# Nanobody designs against a Planctomycetota DUF2185 domain-containing protein

Target sequence: MPPPETGEDWPFEDPRNVATISLRRIVFSGRPVLYVEHDDEDGTWVMLDDEPMTEKDACVVALEEMVVRDPTLIELADLPCGWEARRDFVGGPWRRAKCAM

Starting nanobody, numbered sequentially along the chain: QVQLQESGGGLVQAGDSLRLSCAASGRTFILRVMGWFRQAPGKEREFVAGIRRRSTSTHYADFVKGRFTISRDNVKNTVYLQMNSLKPEDTAVYYCAARITSSRDWSAESFHYWGQGTQVTVSS

Predicted complex (target, then binder):
């Protein structure tokens, strides 16, 4: 396993290994990341597609693992905590909005 | 992977208080929001209250009007609904629900995990 790259190659303020909640079908079966959320309580990332999930779909990976799979995610390195982003397809423009309860 | 179990329902008289509990088990660290919905016979399930993983962020449906309080115990992975000044109109099955997103959508469709429900009946 190669070591994580050093900080100047990593555009996120978060460490490479910060927890990212995603879906098994994204991680293992190639579904696209179309929704991203950067949690304002603990800095966790959530990365989903556009289809409903079942309880078995959720998985946790390092943020770096998602970026390796989809380098376009670096466009969101400056997404503030408490914000979400959506796009219609991989490579398309991100539409950002503030998450609030 | 996540299971939610409600408890604390029952039959009470108008004006009484009741406390509902929802214990979460399994991979609970993925949950961003937990909350309560209710459903009376012949009606659609409606949002009651929600709480983010940290207890300082709560949201309530308008009909609550300060009578209900949502809280949680992070050690026990349990969320509570304290219901005061109960009215017959509060009679319903109360469901605990949880989701992995922090979005502003409080519809039932935005919640990914559900408990089995606990009956609350308020008599005159």
């Amino acid at each position: 396993m190669p070591p994580p790259e050093t900080g100047e190659d990593w555009p996120f303020e978060d460490p490479r290994n910060v927890a990212t909640i995603s879906l098994r079908r994204i991680v293992f079966s190639g579904r696209p990341v179309l929704y991203v959320e950067h949690d304002d309580e603990d800095g966790t990332w959530v990365m989903l597609d556009d289809e409903p999930m079942t309880e078995k779909d959720a998985c946790v990976v390092a943020l770096e693992e998602m970026v390796v799979r989809d380098p376009t995610l670096i466009e969101l390195a400056d997404l503030p905590c408490g914000w979400e982003a959506r796009r219609d397809f991989v490579g398309g423009p991100w539409r950002r909005a503030k998450c609030a309860m | 992977q996540v299971q939610l179990q409600e408890s604390g329902g029952g039959l009470v008289q108008a004006g009484d208080s009741l406390r509902l509990s929802c214990a979460a088990s399994g991979r609970t660290f993925i949950l961003r929001v937990m909350g309560w919905f209710r459903q009376a016979p012949g009606k659609e399930r409606e949002f009651v209250a929600g709480i983010r993983r940290r207890s300082t962020s709560t949201h309530y449906a308008d009909f609550v009007k300060g009578r209900f309080t949502i809280s949680r115990d992070n050690v026990k992975n349990t969320v509570y609904l304290q219901m005061n000044s109960l009215k017959p109109e509060d009679t319903a099955v109360y469901y605990c629900a949880a989701r992995i997103t922090s979005s502003r959508d409080w519809s039932a469709e935005s919640f990914h995990y559900w408990g089995q429900g606990t009956q609350v009946t308020v008599s005159s």

All structures and binding outcomes here were computed, and none was measured.

1. The R32S, R53G, S103H variant was dropped, with weaker predicted binding than the starting design. The binder's Arg32 (CDR1) and Arg53 (CDR2) had both formed salt bridges with the target's Asp42. Arg54 took up that pairing but apparently could not compensate. In CDR3, histidine at 103 only grazed the target, as serine had.

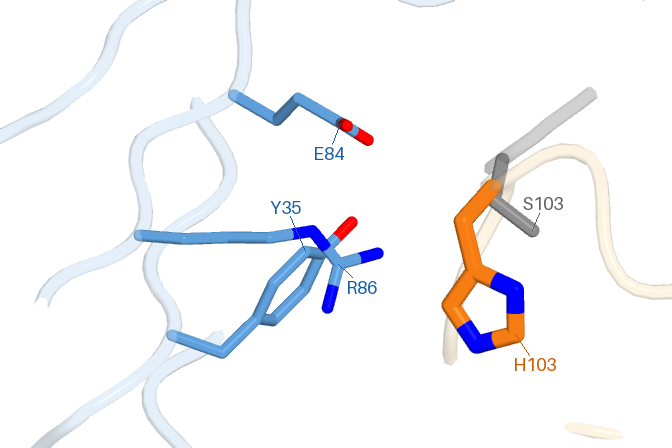
S103H beside the target's Tyr35, Glu84 and Arg86, with the old side chain gray, the new one orange and target residues blue. In every panel, a dashed line is a polar contact in that particular model; only those that persist from model to model count as bonds in the text.

2. In the I51T, I100T, H112K variant, the binder's predicted hold was far weaker, and no reliable pose emerged. Ile51 had made no stable contact. In CDR3, Ile100 had rested against the target's Val46, Leu48 and Met53, and His112 against Met53. Polar threonine and charged lysine plausibly suited this hydrophobic patch poorly.

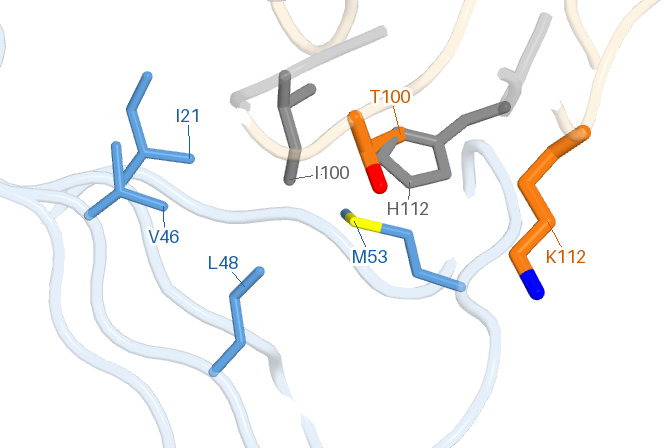
I100T and H112K with the target's Ile21, Val46, Leu48 and Met53.

3. Swapped into the running best, G50R, I100L and S102V left predicted binding about the same and were not kept. Arg50 reached the target's Met101 while Trp106 lost it, and Leu100 retained only Met53. Val102 gave up serine's side-chain hydrogen bonds to the target's Glu37 and Asp39 but kept the backbone bond to Glu37. Gains and losses may have cancelled.

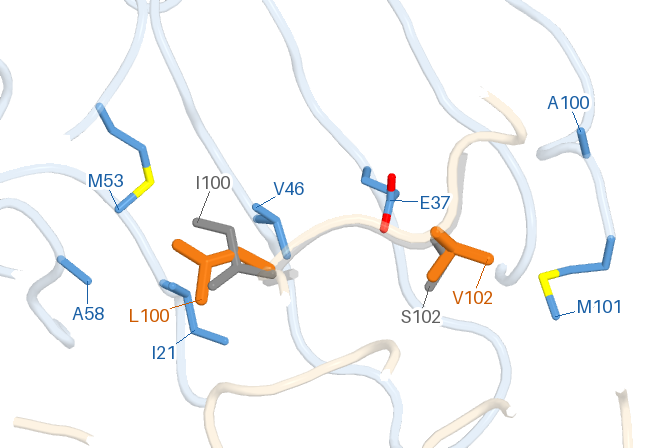
I100L and S102V with the target's Ile21, Glu37, Val46, Met53, Ala58, Ala100 and Met101.

4. The R32G, H112N variant was dropped, with far worse predicted binding and no dependable pose. Glycine could not replace Arg32's salt bridge to the target's Asp42, and asparagine put a polar amide where His112 had met Met53. As in design 1, losing Arg32 accompanied a decline, though neither design isolated it.

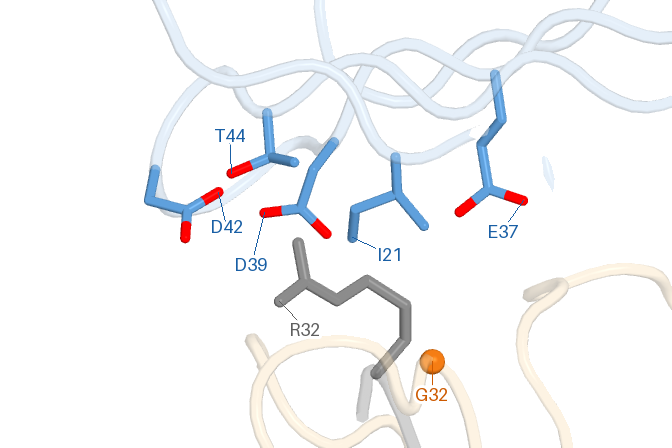
R32G with the target's Ile21, Glu37, Asp39, Asp42 and Thr44.

5. In the I30V, R52N variant, the modelled hold was essentially unchanged, so the starting design remained the running best. Val30 still touched the target's Ile21, while Phe29 shifted from Val60 to Ala19 and Ile21. Asn52 traded arginine's salt bridges with the target's Asp39, Asp40 and Glu41 for a hydrogen bond to Glu41, suggesting that charge here was dispensable.

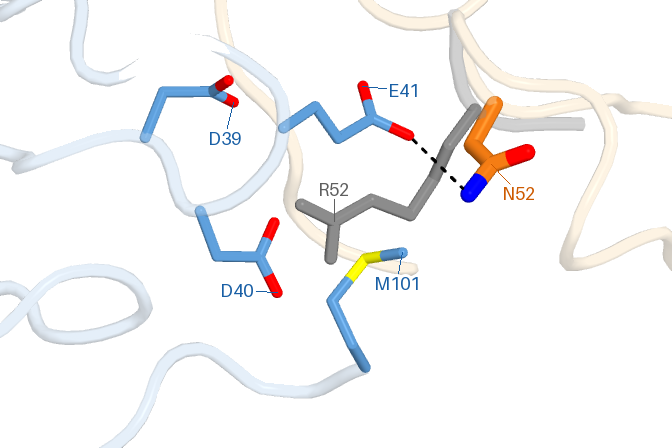
R52N with the target's Asp39, Asp40, Glu41 and Met101.

6. Applied to the running best, F29A and H112Q impaired predicted binding and were discarded. Alanine lost the contact that CDR1's Phe29 had made with the target's Val60, whereas Gln112 still lay against Met53. The missing hydrophobic ring was the likelier cost, and a new bridge from Arg54 to the target's Asp42 did not offset it.

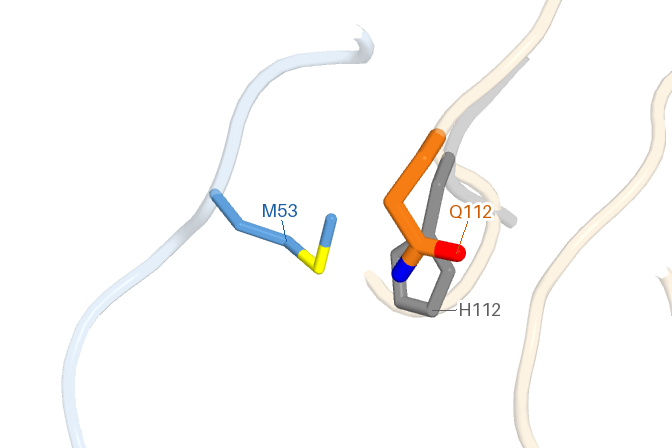
H112Q beside the target's Met53.

7. The F29Y, I100P, S103G variant was dropped, predicted to bind far worse and without a trustworthy pose. Tyrosine added a hydroxyl to the ring that had touched the target's Val60. Proline at 100 and glycine at the peripheral position 103 may have reshaped CDR3, pulling it off the target's hydrophobic patch.

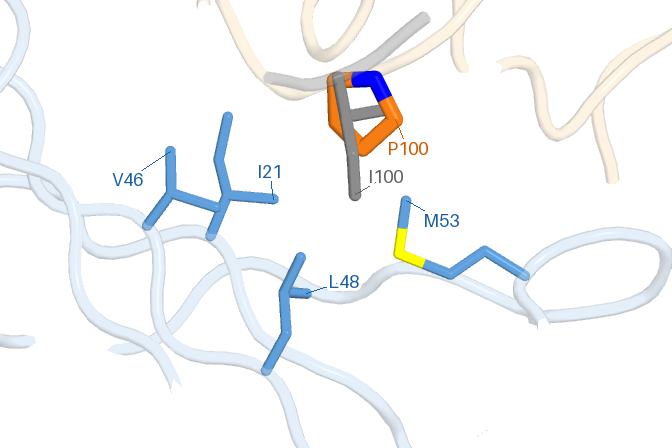
I100P with the target's Ile21, Val46, Leu48 and Met53.

8. In the G50V, R54P, W106Y variant, the predicted hold was far weaker and the pose unresolved. Arg54 had hydrogen-bonded through its backbone to the target's Glu41, and proline, lacking an amide hydrogen, may have broken that link. Valine added bulk at a non-contacting position, and tyrosine shrank the ring that had met the target's Met101.

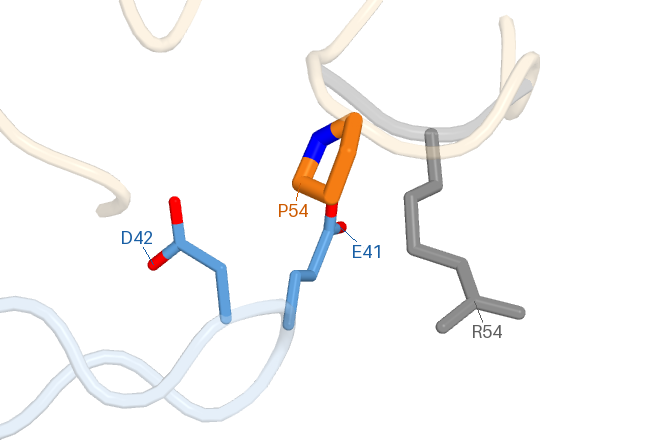
R54P with the target's Glu41 and Asp42.

9. Introduced into the running best, S57R and S110A boosted predicted binding and were carried forward. Ser57 in CDR2 had only brushed the target's Met101; arginine lay against it and formed salt bridges with Asp40 and Glu41. Arg52 gained a hydrogen bond to Met101's backbone, while Ser102 lost its bond to Asp39. Position 110 made no lasting contact, so the added charge facing the acidic loop probably drove the gain.

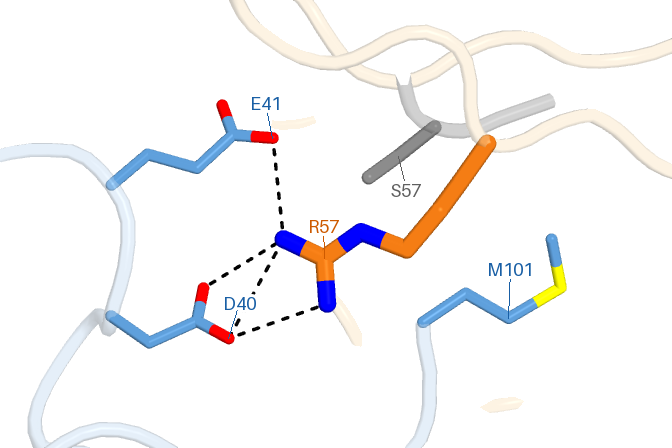
S57R with the target's Asp40, Glu41 and Met101.

10. The R54Y, H112Y variant was dropped, with far worse predicted binding than design 9. Tyr54 kept the backbone bond to the target's Glu41 but lost arginine's bridge to Asp42, and Arg57 lost its bridge to Glu41. Tyr112 still touched the target's Met53. Either ring may have been too bulky for its site.

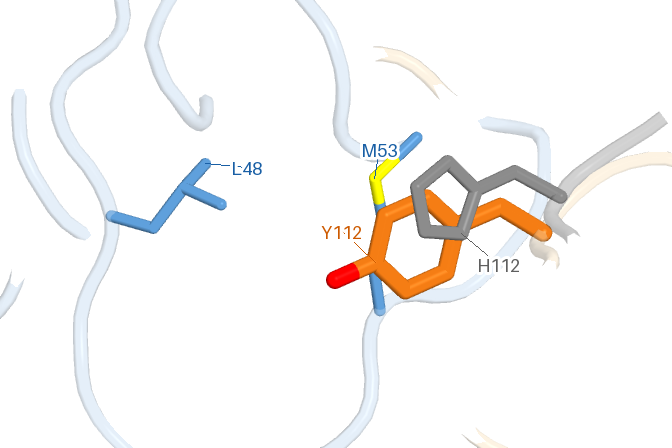
H112Y with the target's Leu48 and Met53.

11. In the R32Q, R57N, H59S variant, the computed hold was far weaker, with no credible pose. Arg32 had paired with the target's Asp39 and Asp42, and Arg57 with Asp40 and Glu41, while His59 had only skimmed Met101. Neutral amides probably could not anchor this acidic loop.

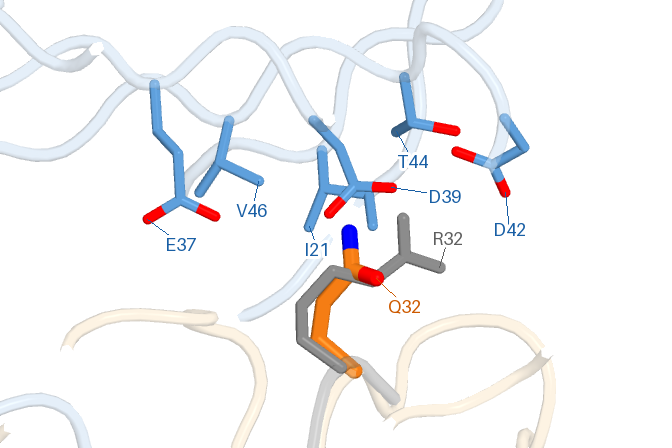
R32Q with the target's Ile21, Glu37, Asp39, Asp42, Thr44 and Val46.

12. Swapped into the running best, R54L, I100L and E109G improved predicted binding and were kept. Leu54 preserved the backbone bond and packing with the target's Glu41 while giving up the Asp42 bridge, so charge at 54 appeared unnecessary. Leu100 kept the target's Ile21 and Met53 but lost Val46; Thr101 gained contact with Tyr35, and Arg32 packed against Asp39. Removing the non-contacting Glu109 may have eased repulsion from the acidic target, but no single edit could be credited.

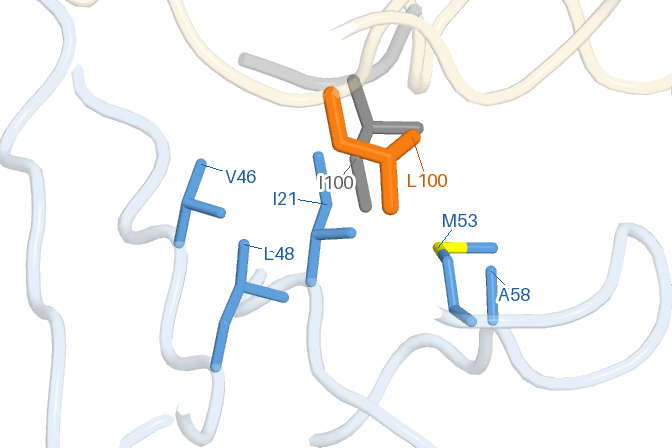
I100L with the target's Ile21, Val46, Leu48, Met53 and Ala58.

13. The V33I, R52K variant was a keeper, predicted to bind better than design 12. Ile33 in CDR1 met the target's Met101, as valine had. Lys52 retained bridges to Asp39 and Asp40 but lost the Glu41 bridge and the bond to Met101's backbone. Ser102 and Trp106 gained contacts with the target's Cys99 and Ala100 respectively, suggesting a closer fit around its C-terminus.

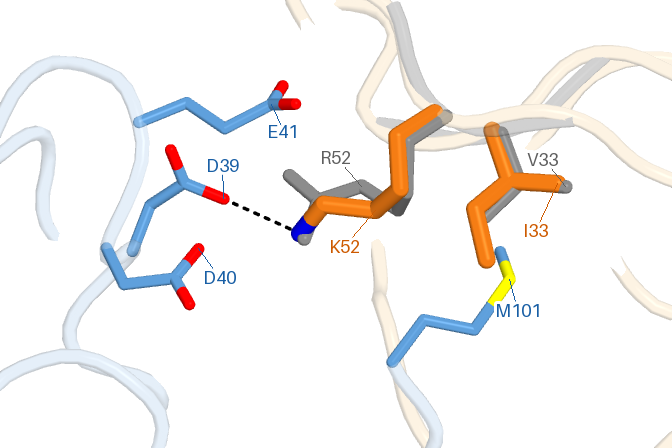
R52K and V33I with the target's Asp39, Asp40, Glu41 and Met101.

14. In the I33Y, L54N, H112Y variant, the predicted hold was far weaker than in design 13. Tyr33 added a hydrogen bond to the target's Glu37, but Asn54 lost the backbone bond to Glu41 and Tyr112 left Met53. The binder seemed to shift: Ile30 lost the target's Ile21, and Arg27 approached its like-charged Arg24.

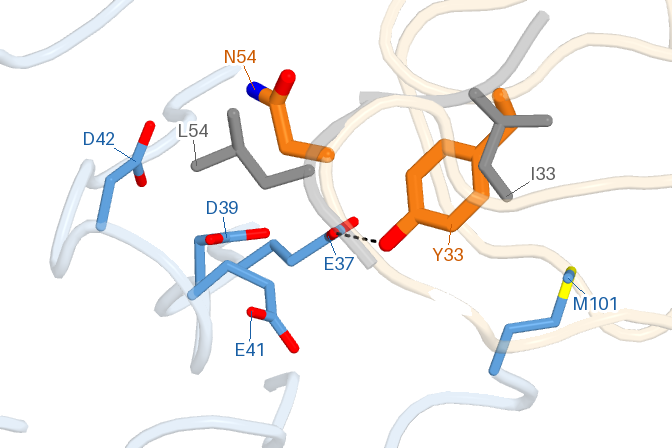
I33Y and L54N with the target's Glu37, Asp39, Glu41, Asp42 and Met101.

15. Placed in the running best, K52R, R57F and S102F sharply impaired predicted binding and were discarded. Arg52 regained its bridge to the target's Glu41, but Phe57 lost those to Asp40 and Glu41. Phe102 spread across the target's Glu37, His38, Asp39, Gly82 and Cys99, sacrificing hydrogen bonds to Glu37's side chain and Ala100's backbone. Wider hydrophobic contact apparently could not replace these polar links.

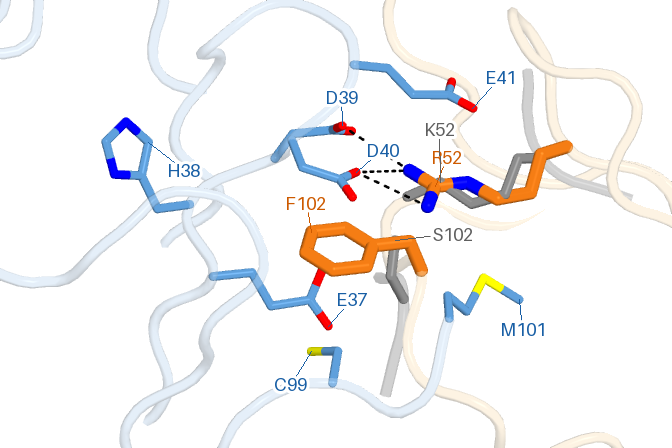
S102F and K52R with the target's Glu37, His38, Asp39, Asp40, Glu41, Cys99 and Met101.

16. The R104A, H112A variant brought no real gain or loss in predicted binding and was not kept. Ala104 surrendered arginine's hydrogen bond to the target's Lys98 backbone and most of its contact with Cys99 and Ala100. Ala112 still reached the target's Met53, and Ser102 gained a backbone bond with Met101. Neither original side chain appeared essential.

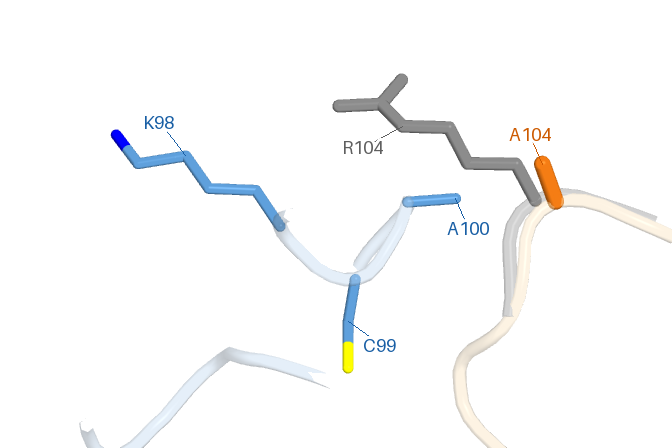
R104A with the target's Lys98, Cys99 and Ala100.

Design 13 was the best overall, carrying V33I, R52K, R54L, S57R, I100L, E109G and S110A. It had a confidently modelled interface and far better predicted binding than the start.

Final sequence: QVQLQESGGGLVQAGDSLRLSCAASGRTFILRIMGWFRQAPGKEREFVAGIKRLSTRTHYADFVKGRFTISRDNVKNTVYLQMNSLKPEDTAVYYCAARLTSSRDWSAGAFHYWGQGTQVTVSS

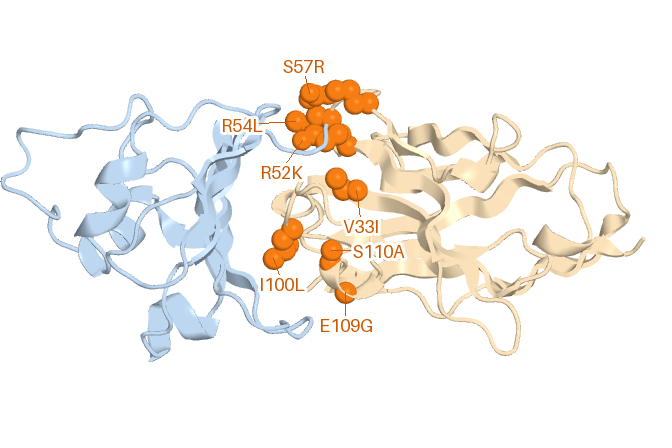
The final complex, with the target pale blue, the binder pale orange and side chains that differ from the start as orange spheres.

The predictions favored positive charge facing the target's acidic loop, Asp39 to Asp42, especially from the binder's Arg32 and Arg57, supported by Lys52 and Arg53. Position 54 accepted leucine, with its backbone bond to Glu41 intact. Hydrophobic binder residues carried the rest: Phe29 against the target's Val60, Ile30 and Leu100 against Ile21, Leu100 also against Met53, and Ile33 and Trp106 against Met101. Position 102 suited a small residue bonded to the target's Glu37, while 104 and 112 tolerated alanine.

The predictions disfavored designs that removed Arg32 or Arg57, truncated Phe29, put threonine or proline at 100, put proline or asparagine at 54, or added aromatic bulk at 33, 54, 102 or 112. Every design combined edits, so these preferences remained inferences.